A tryptophan directly after the N-terminal methionine is the landmark of this site on dynein light chain roadblock from Plasmodium falciparum. Beside it lie several strands and the protein's C-terminal tail. The binder is an antibody Fv, numbered sequentially along each chain. All structures and binding outcomes here come from a prediction model, not from measurement.

Target: MWVIGILVVNSEGLIIKSTFDQQQSDLHASLLTQLSKKARDVIRELDPQNDINFLRLRSKKHEIMIAPDKDYTLIVVQDPYADKEKS

Starting Fv: VH: QVQLQQSAAELARPGASVKMSCKASGYDDLFLFIHWIKQRPGQGLEWIGYIIVGFSFTEYNQKFRDKTTLTADKSSSTAYMQLSSLTSEDSAVYYCARLDEKLNYWGYWGQGTLVTVSA VL: QAVVTQESALTTSPGETVTLTCRSSTGAVTTRSYANWVQEKPDHLFTGLIGGKNKRAPGVPARFSGSLIGDKAALTITGAQTEDEAIYFCALKDRSQPVFGGGTKLTVL

The two are predicted to dock like this:
């Protein structure tokens, strides 16, 4: 896995560990924690006995994997192979 | 210094399952990515997948999704790989390894676990 | 999935410069392929030599260098030594996953 950055936040959104600088850490934690909470709410509204395992976002430049857990949320940002990798 | 210690060689019959371990030492238990790699004689290396020991997060090479199950024990910093429905194609040495997150090189390897599948 | 191709075997002599190559079936190898080089010696002794940004891993001798040559990744050993006789694997990133080549057996005579 070729990683650009890794971030761990606790259940309250506090940054426990980060490989990013401070500004990027705060930005990623704030935005992606909010997104993760919303994604969990969506899954539980659709089926209250279900829960989210992970969320994967593929953007033009990056791939972001968000793995929420009871105590922590893991956020991994990586460089996807070439913008032509659609298969 | 990070060290990876793998479990002993396995002998198994076709159709059985085996489970091997990879214990890490000298590492922070929140960020422990353990990769698994297969080496058959004369056939090079095949990447199987990884697990993040501190989280229940795994990724698999699609070729191995139905063959392998990766699990971990956070408290002991140990990753496990189970091989199911064994055939002779599964006879190989299996390595656990760690890719350095900063320089992205394969810097840490277990000694390998030999699996021999014979009738 | 990409197929990663390496020379199956190469022979060199002590003091010579030798270059091993690594090609992808899906296109040119670029800096975003994060090419890696790993050495295997007997008995299953693996050493990471070159990381994904063509940087030597800590403790690796300076005679080993990684580069991109044309559409391939390359490992160059400048002034090969008898202890460099080994199998050399490259790995390329394919859709966030590593793909290893078949390995090059380097003989130093």
């Amino acid at each position: 896995m070729w990683v650009i950055g890794i971030l761990v936040v606790n259940s309250e959104g506090l940054i426990i560990k980060s490989t990013f600088d401070q500004q990027q850490s705060d930005l990623h934690a704030s935005l992606l924690t909010q997104l993760s909470k919303k994604a969990r709410d969506v899954i539980r509204e659709l089926d209250p006995q279900n829960d989210i395992n992970f969320l994967r976002l593929r953007s033009k430049k990056h791939e972001i994997m968000i793995a929420p857990d009871k105590d922590y949320t893991l956020i991994v940002v990586q460089d996807p192979y070439a913008d032509k990798e659609k298969s | 210094q990070v060290q990876l210690q793998q479990s002993a060689a396995e002998l198994a019959r076709p159709g059985a399952s085996v489970k091997m371990s990879c214990k890490a030492s000298g590492y922070d238990d929140l960020f422990l990515f353990i990769h698994w790699i297969k080496q058959r004689p004369g056939q090079g290396l095949e990447w199987i997948g990884y697990i993040i020991v501190g989280f229940s997060f795994t990724e698999y090479n699609q070729k191995f999704r139905d063959k392998t199950t990766l699990t971990a024990d956070k408290s002991s910093s140990t990753a496990y790989m189970q091989l199911s429905s064994l055939t002779s194609e599964d006879s190989a040495v299996y390595y656990c390894a760690r890719l350095d997150e900063k320089l992205n090189y394969w810097g840490y390897w277990g000694q390998g676990t030999l699996v021999t599948v014979s009738a | 999935q990409a197929v990663v191709t390496q020379e199956s075997a190469l022979t060199t002599s002590p003091g010579e410069t030798v270059t091993l190559t690594c090609r992808s079936s899906t296109g040119a190898v670029t800096t975003r392929s994060y090419a890696n080089w790993v050495q295997e010696k007997p008995d299953h002794l693996f050493t990471g030599l070159i990381g994904g940004k063509n940087k030597r891993a800590p403790g690796v001798p300076a005679r080993f260098s990684g580069s991109l040559i044309g559409d391939k990744a390359a490992l160059t050993i400048t002034g090969a030594q008898t202890e460099d006789e080994a199998i050399y694997f490259c790995a390329l990133k394919d859709r966030s996953q590593p793909v290893f080549g078949g390995g090059t057996k380097l003989t130093v005579l």

Each candidate is made from the reference, the best design so far, and compared with it.

## Candidate 1

Heavy-chain Glu101→Met/Asn104→Ser alters CDR-H3, where Glu101 grazes target Val3 and Ile6 and Asn104 rests against target Trp2. Set against the reference, the variant is predicted to be a much weaker binder. It has no reliable pose, so the cause is unclear.

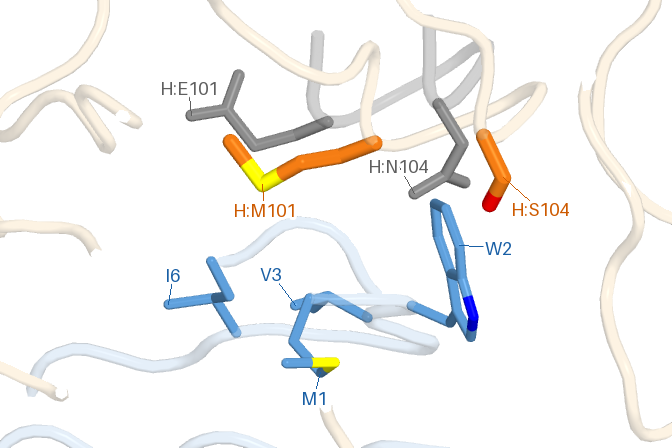
Heavy-chain Glu101→Met/Asn104→Ser near target Trp2, Val3 and Ile6, with old side chains gray, new ones orange and target residues blue. Each close-up shows one of several predicted models, with close polar atoms joined by dashes; some don't hold up in repeat predictions, and the text doesn't count them.

## Candidate 2

Light-chain Asp94→Tyr replaces a CDR-L3 residue with no consistent target contact. The model reports impaired binding. It cannot place the complex with confidence, and no lost contact explains the result.

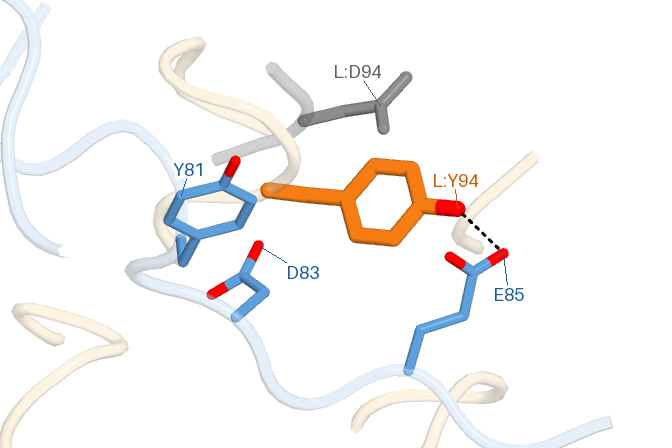
Light-chain Asp94→Tyr with target Tyr81, Asp83 and Glu85.

## Candidate 3

Heavy-chain Tyr50→Phe removes the hydroxyl from a ring lying against target Met1, while light-chain Asn36→Trp enlarges a residue that brushes target Trp2. Predicted binding drops. The pose is uncertain, though crowding around the target's N-terminus is one possibility.

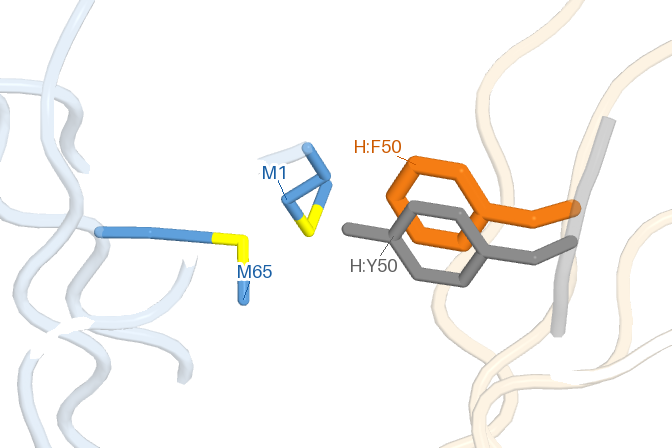
Heavy-chain Tyr50→Phe with target Met1 and Met65.

## Candidate 4

Heavy-chain Leu30→Ile/Leu99→Glu comes with light-chain Tyr34→Lys/Arg95→Tyr. Heavy-chain Leu30 skims target Ile16, Lys17 and Tyr72, and Leu99 meets target Met1. Light-chain Tyr34 lies against target Trp2 and hydrogen-bonds to target Asp79, while Arg95 contacts target Glu85.

The variant loses much of its predicted affinity and has no dependable pose. Charges beside the target's hydrophobic Met1 and Trp2 are plausible culprits.

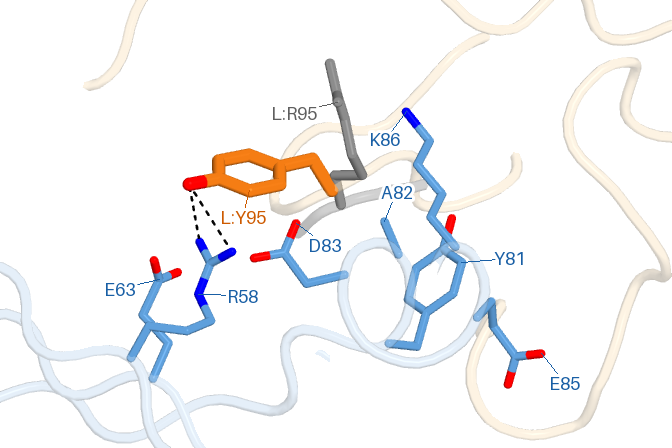
Light-chain Arg95→Tyr with target Tyr81, Asp83 and Glu85.

## Candidate 5

Heavy-chain Glu59→Arg joins light-chain Arg32→Tyr/Tyr34→Lys/Asn36→Arg. Heavy-chain Glu59 forms a salt bridge with target Arg56, and light-chain Arg32 forms one with target Asp79. Light-chain Tyr34 contacts target Trp2 and Asp79, and Asn36 just reaches that tryptophan.

The variant is modelled as a far weaker binder, with no settled pose. Giving up both salt bridges and facing target Arg56 with another arginine probably contributes.

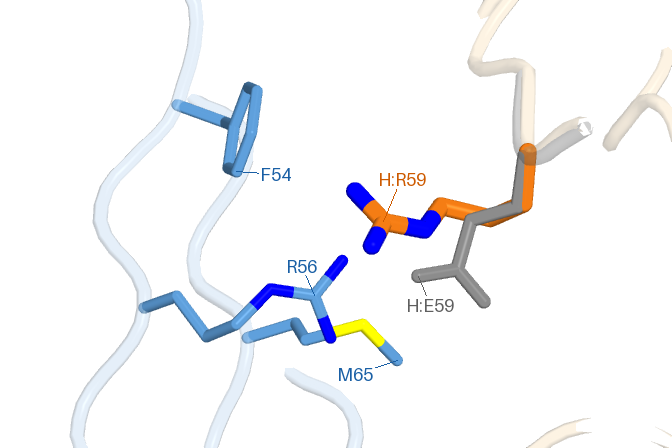
Heavy-chain Glu59→Arg overlaid on the reference pose, with target Phe54, Arg56 and Met65.

## Candidate 6

Heavy-chain Phe31→Val accompanies light-chain Arg95→Asp/Ser96→Asn/Pro98→Ala. Heavy-chain Phe31 covers target Ile6, Val8 and Lys17. Light-chain Arg95 meets target Glu85, Ser96 skims target Met1, Glu63, Pro80 and Tyr81, and Pro98 sits against target Trp2.

The model reports improved binding, and this becomes the reference. Heavy-chain Val31 contacts target Ile6 and Leu74. Light-chain Asp95 grazes target Pro80 and Ala82, Asn96 rests on that proline, and Ala98 reaches both target Met1 and Trp2. Smaller side chains may let the Fv seat more closely, but no change can be credited alone.

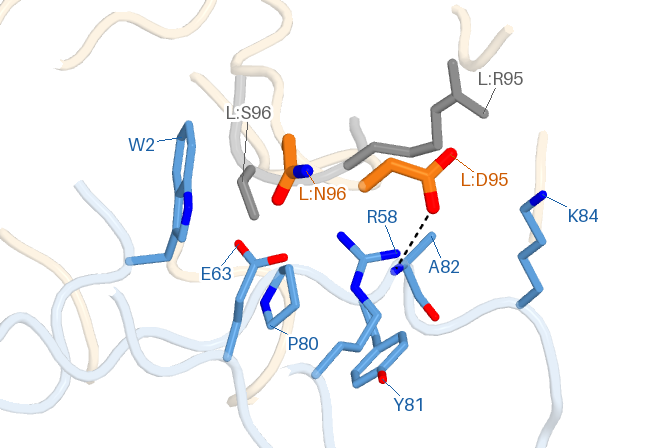
Light-chain Arg95→Asp/Ser96→Asn with target Pro80, Tyr81, Ala82 and Lys84.

## Candidate 7

Light-chain Lys93→Gly removes a side chain that leans on target Trp2, pairs with target Asp79 and hydrogen-bonds to the backbone of target Tyr81. Predicted binding rises, and the change is carried forward.

The glycine only brushes target Trp2 and Tyr81, but light-chain Asn36 now packs against that tryptophan, and heavy-chain Trp47 and Phe55 gain target Met1 and Tyr72 respectively. Room around the N-terminus seems worth more than the lysine's bonds.

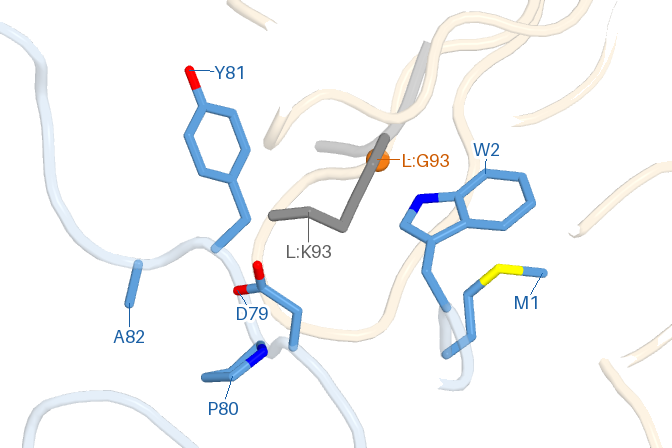
Light-chain Lys93→Gly with target Trp2, Asp79 and Tyr81.

## Candidate 8

Heavy-chain Phe57→Leu is paired with light-chain Asp94→Tyr. The phenylalanine lies across target Phe54, Arg56 and Met65, and the aspartate grazes target Pro80 and Tyr81. The variant gains predicted affinity and becomes the reference.

Heavy-chain Leu57 settles against target Met65 and Ala67, and light-chain Asn96 gains a backbone hydrogen bond with target Met1. Light-chain Tyr94 keeps only the same light contacts. Leucine may fit the strand surface better. The tyrosine was unfavorable alone in candidate 2, so it is either offset here or suits the altered loop.

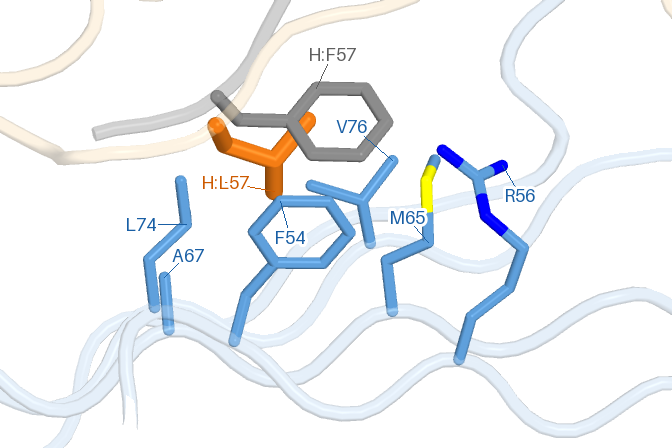
Heavy-chain Phe57→Leu with target Phe54, Met65 and Ala67.

## Candidate 9

Heavy-chain Gly54→Ser/Ser56→Ala/Glu59→Gly comes with light-chain Tyr94→Lys. Heavy-chain Gly54 skims target Asp69, Ser56 touches target Asn53, and Glu59 pairs with target Arg56 while sitting near target Glu63. Light-chain Tyr94 brushes target Pro80 and Tyr81.

The variant is predicted to be a much weaker binder. Light-chain Lys94 reaches target Asp83, but none of the new heavy-chain residues holds a contact, and heavy-chain His35 and Trp47 lose target Met1. The missing salt bridge is a likely contributor.

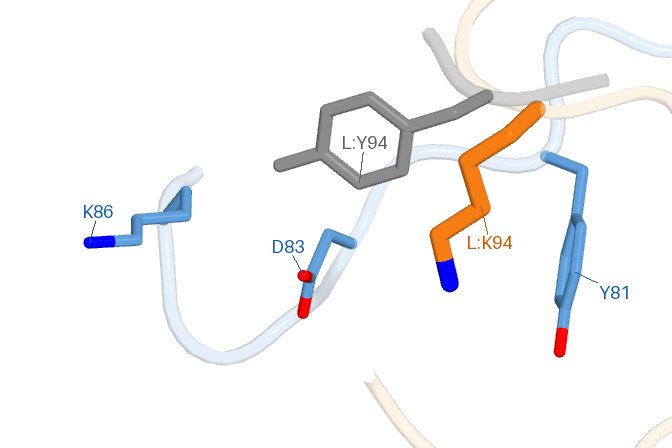
Light-chain Tyr94→Lys with target Tyr81, Asp83 and Lys86.

## Candidate 10

Heavy-chain Glu101→Tyr joins light-chain Gln97→Ile. The glutamate now lies against target Val3 and Ile6 and pairs with target Lys17, while the glutamine grazes target Met1 and Trp2. Modelled binding improves, and both changes are kept.

Heavy-chain Tyr101 gives up the salt bridge but covers target Val3, Ile6 and Thr19. Light-chain Ile97 only brushes target Met1. A broad ring probably suits this largely nonpolar patch, although its effect is not isolated.

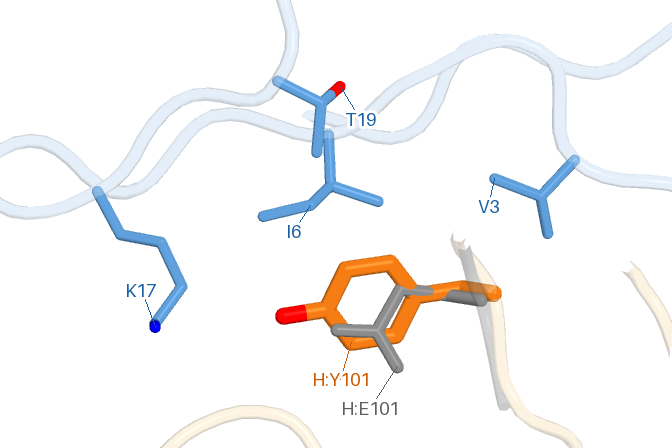
Heavy-chain Glu101→Tyr with target Val3, Ile6, Lys17 and Thr19.

## Candidate 11

Heavy-chain Leu57→Phe/Glu59→Tyr puts two rings into CDR-H2. The leucine contacts target Phe54, Met65 and Ala67, and the glutamate bonds to target Arg56 and Gln78. Predicted binding drops.

The restored phenylalanine misses target Ala67, and the tyrosine merely rests against target Arg56. Packing seems a poor substitute for the glutamate's polar bonds, even with the like charge near target Glu63 gone.

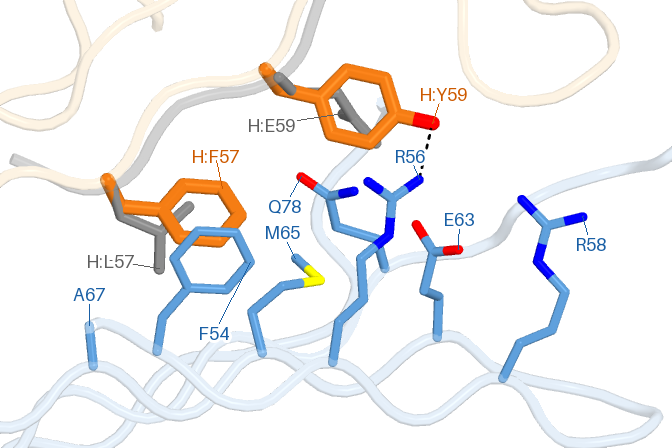
Heavy-chain Leu57→Phe/Glu59→Tyr with target Arg56, Met65, Ala67 and Gln78.

## Candidate 12

Heavy-chain Leu99→Phe enlarges a CDR-H3 residue that now only skims target Trp2 and Val3. The variant gains predicted affinity and becomes the reference.

The ring packs against target Met1 and Trp2. Heavy-chain His35 regains that methionine and Glu59 bonds to its backbone, although heavy-chain Trp106 and light-chain Asn36 lose their packing with the tryptophan. Phenylalanine appears to fill nonpolar space that leucine leaves open.

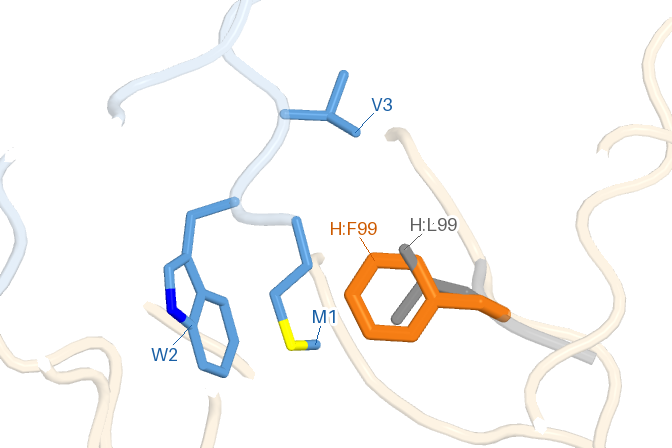
Heavy-chain Leu99→Phe with target Met1, Trp2 and Val3.

## Candidate 13

Heavy-chain Leu30→Trp/Phe55→Arg/Trp106→Ala accompanies light-chain Gly93→Arg. Heavy-chain Leu30 grazes target Ile16, Phe55 covers target Ala67, Asp69, Tyr72 and Leu74, and Trp106 meets target Met1. Light-chain Gly93 brushes target Trp2, Ala82 and Asp83.

The variant is modelled as a far weaker binder. Heavy-chain Trp30 spreads over target Ile16, Lys17 and Tyr72, Arg55 pairs with target Asp69, and light-chain Arg93 contacts target Trp2, Asp79 and Tyr81. Yet heavy-chain Ala106 and Trp47 both lack contact with target Met1. Uncovering that methionine and refilling the space opened in candidate 7 may outweigh the gains.

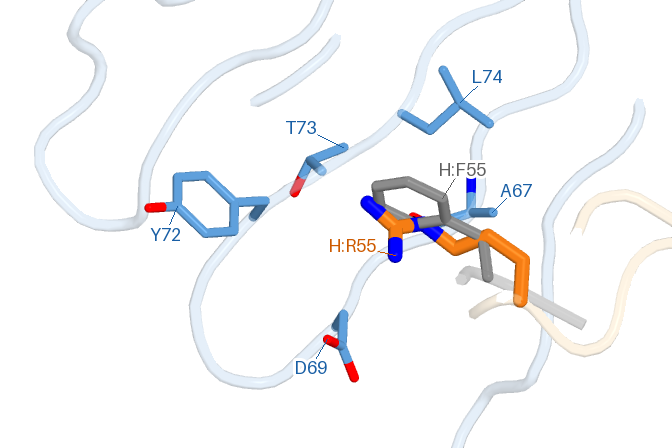
Heavy-chain Phe55→Arg with target Ala67, Asp69, Tyr72 and Leu74.

## Candidate 14

Light-chain Ser33→Tyr/Asp95→Met faces the target's tail. The serine skims target Asp83, while the aspartate has a backbone hydrogen bond with target Ala82 and a salt bridge with target Lys84. The model reports severely impaired binding.

The tyrosine grazes target Trp2, and the methionine only brushes target Pro80, Tyr81 and Glu85. Light-chain Tyr34 also lets go of target Asp79. The tail probably needs these polar anchors.

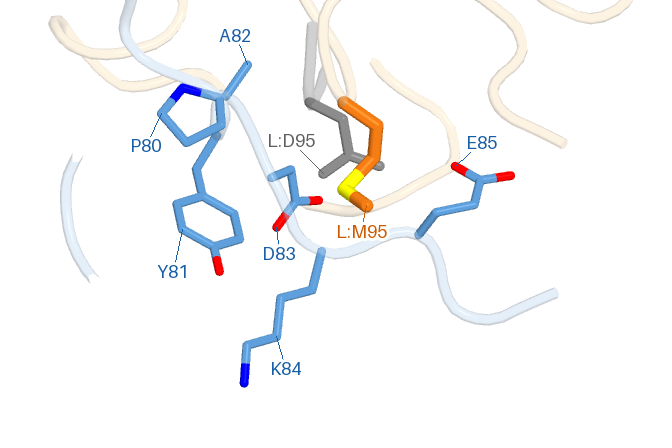
Light-chain Asp95→Met with target Ala82, Asp83 and Lys84.

## Candidate 15

Heavy-chain Gly54→His is paired with light-chain Ala98→Asp. The glycine lies just within reach of target Asp69, and the alanine sits against target Met1 and Trp2. Predicted binding drops sharply.

The histidine hydrogen-bonds to target Asp69 and touches target Tyr72. The aspartate bonds to the backbone of target Met1 but loses Trp2. Burying a charge there may be costly, and CDR-H2 may depend on glycine's flexibility.

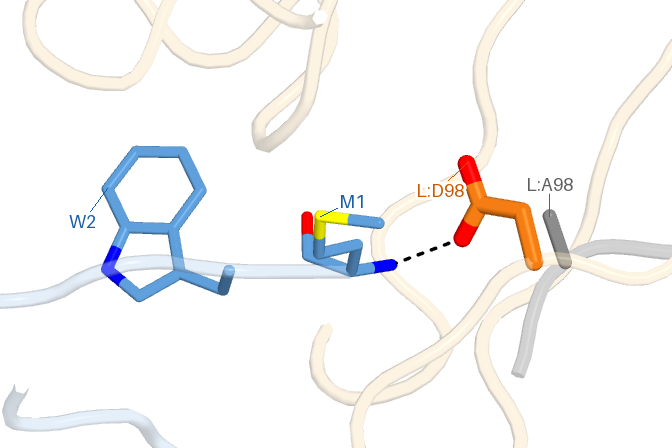
Light-chain Ala98→Asp with target Met1 and Trp2.

## Candidate 16

Heavy-chain Thr58→Asn changes a residue whose backbone hydrogen-bonds to target Arg56. The variant roughly keeps its predicted affinity, and the reference stands. The asparagine only grazes target Phe54 and Arg56, suggesting that neither this side chain nor that bond matters much.

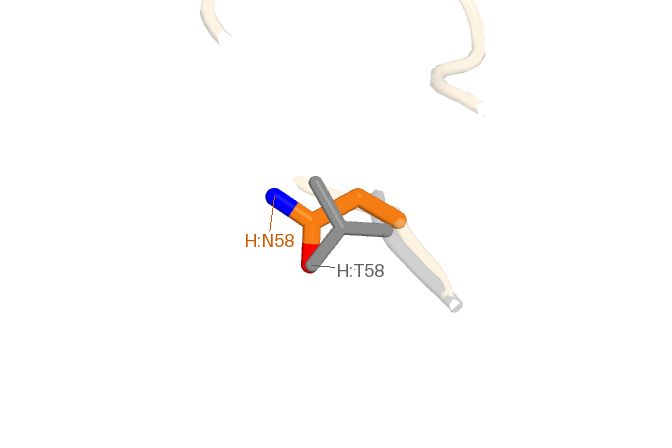
Heavy-chain Thr58→Asn, with no target residue near enough to draw.

## Candidate 17

Heavy-chain Asn104→Tyr enlarges a residue that rests against target Trp2 and hydrogen-bonds to the backbone of target Val3. The variant is predicted to be a much weaker binder.

The tyrosine keeps both interactions and adds packing with that valine, so local contacts do not explain the loss. Elsewhere, heavy-chain Val31, Phe33 and Glu59 lose target Leu74, Val76 and Met1 respectively, and heavy-chain Lys102 nears target Lys17. The ring may shift the whole interface.

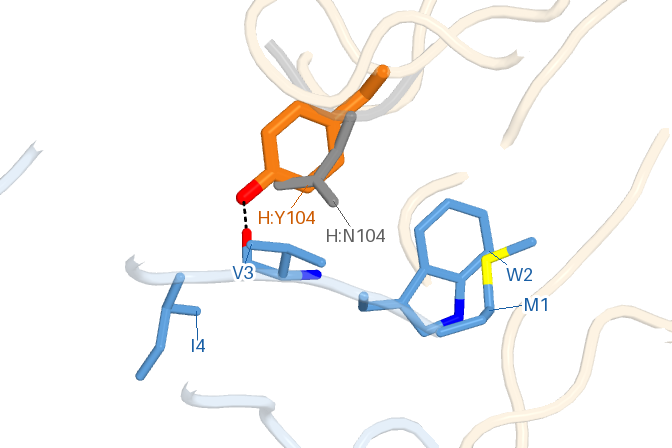
Heavy-chain Asn104→Tyr with target Trp2 and Val3.

## Candidate 18

Heavy-chain Phe99→Tyr joins light-chain Asn36→Trp. The phenylalanine lies against target Met1 and Trp2, and the asparagine brushes that tryptophan. Modelled binding is impaired.

Both new rings contact target Met1, but neither packs against Trp2, and heavy-chain Tyr50 loses the methionine. The pocket may be overfilled, which would also fit candidate 3.

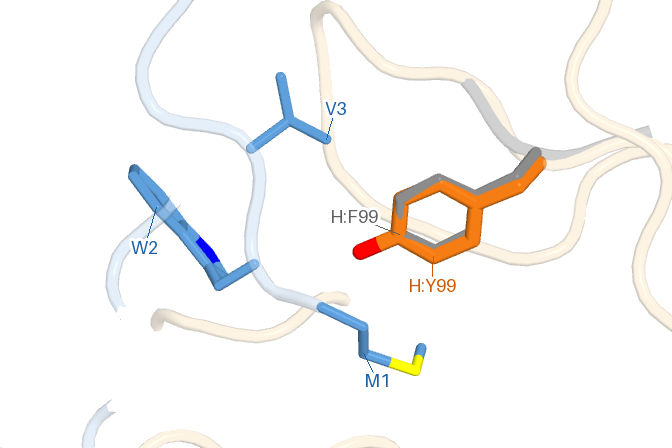
Heavy-chain Phe99→Tyr with target Met1, Trp2 and Val3.

## What the predictions favor

The best design is candidate 12, predicted to bind far better than the start and with a confidently modelled interface. It carries heavy-chain Phe31→Val/Phe57→Leu/Leu99→Phe/Glu101→Tyr and light-chain Lys93→Gly/Asp94→Tyr/Arg95→Asp/Ser96→Asn/Gln97→Ile/Pro98→Ala.

Final Fv: VH: QVQLQQSAAELARPGASVKMSCKASGYDDLVLFIHWIKQRPGQGLEWIGYIIVGFSLTEYNQKFRDKTTLTADKSSSTAYMQLSSLTSEDSAVYYCARFDYKLNYWGYWGQGTLVTVSA VL: QAVVTQESALTTSPGETVTLTCRSSTGAVTTRSYANWVQEKPDHLFTGLIGGKNKRAPGVPARFSGSLIGDKAALTITGAQTEDEAIYFCALGYDNIAVFGGGTKLTVL

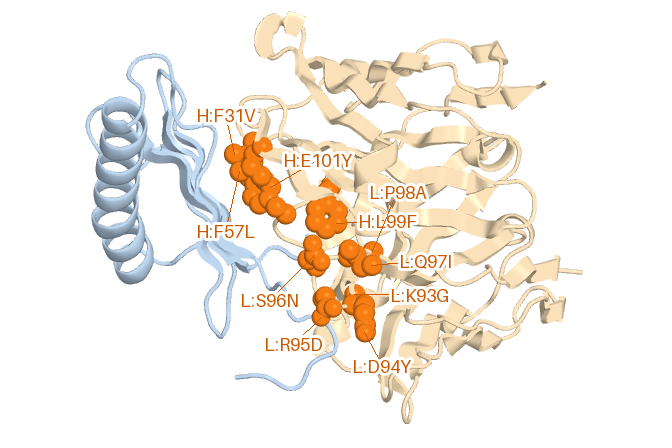
The final complex, with the target pale blue, the Fv pale orange and side chains that differ from the start as orange spheres.

The predictions favor a snug, largely aromatic pocket for target Met1 and Trp2. Heavy-chain Trp47, Tyr50, Phe99 and Trp106 and light-chain Tyr34 line it, while small light-chain Gly93 and Ala98 leave room. The clearest evidence, from single changes, supports light-chain Gly93, heavy-chain Phe99, and asparagine over tyrosine at heavy-chain 104.

Across the strands, the model prefers mostly nonpolar cover: heavy-chain Val31 and Phe55 at target Leu74, heavy-chain Leu57 at target Met65 and Ala67, and heavy-chain Tyr101 at target Val3 and Ile6. Around this it favors matched charges, with heavy-chain Glu59 facing target Arg56, and light-chain Arg32 and Asp95 facing target Asp79 and Lys84 respectively. These preferences rest on combined changes and are less certain.

The predictions argue against added charge or excess bulk around the target's N-terminus, against replacing heavy-chain Gly54 or Glu59, and against gaining a local contact at the expense of the wider fit.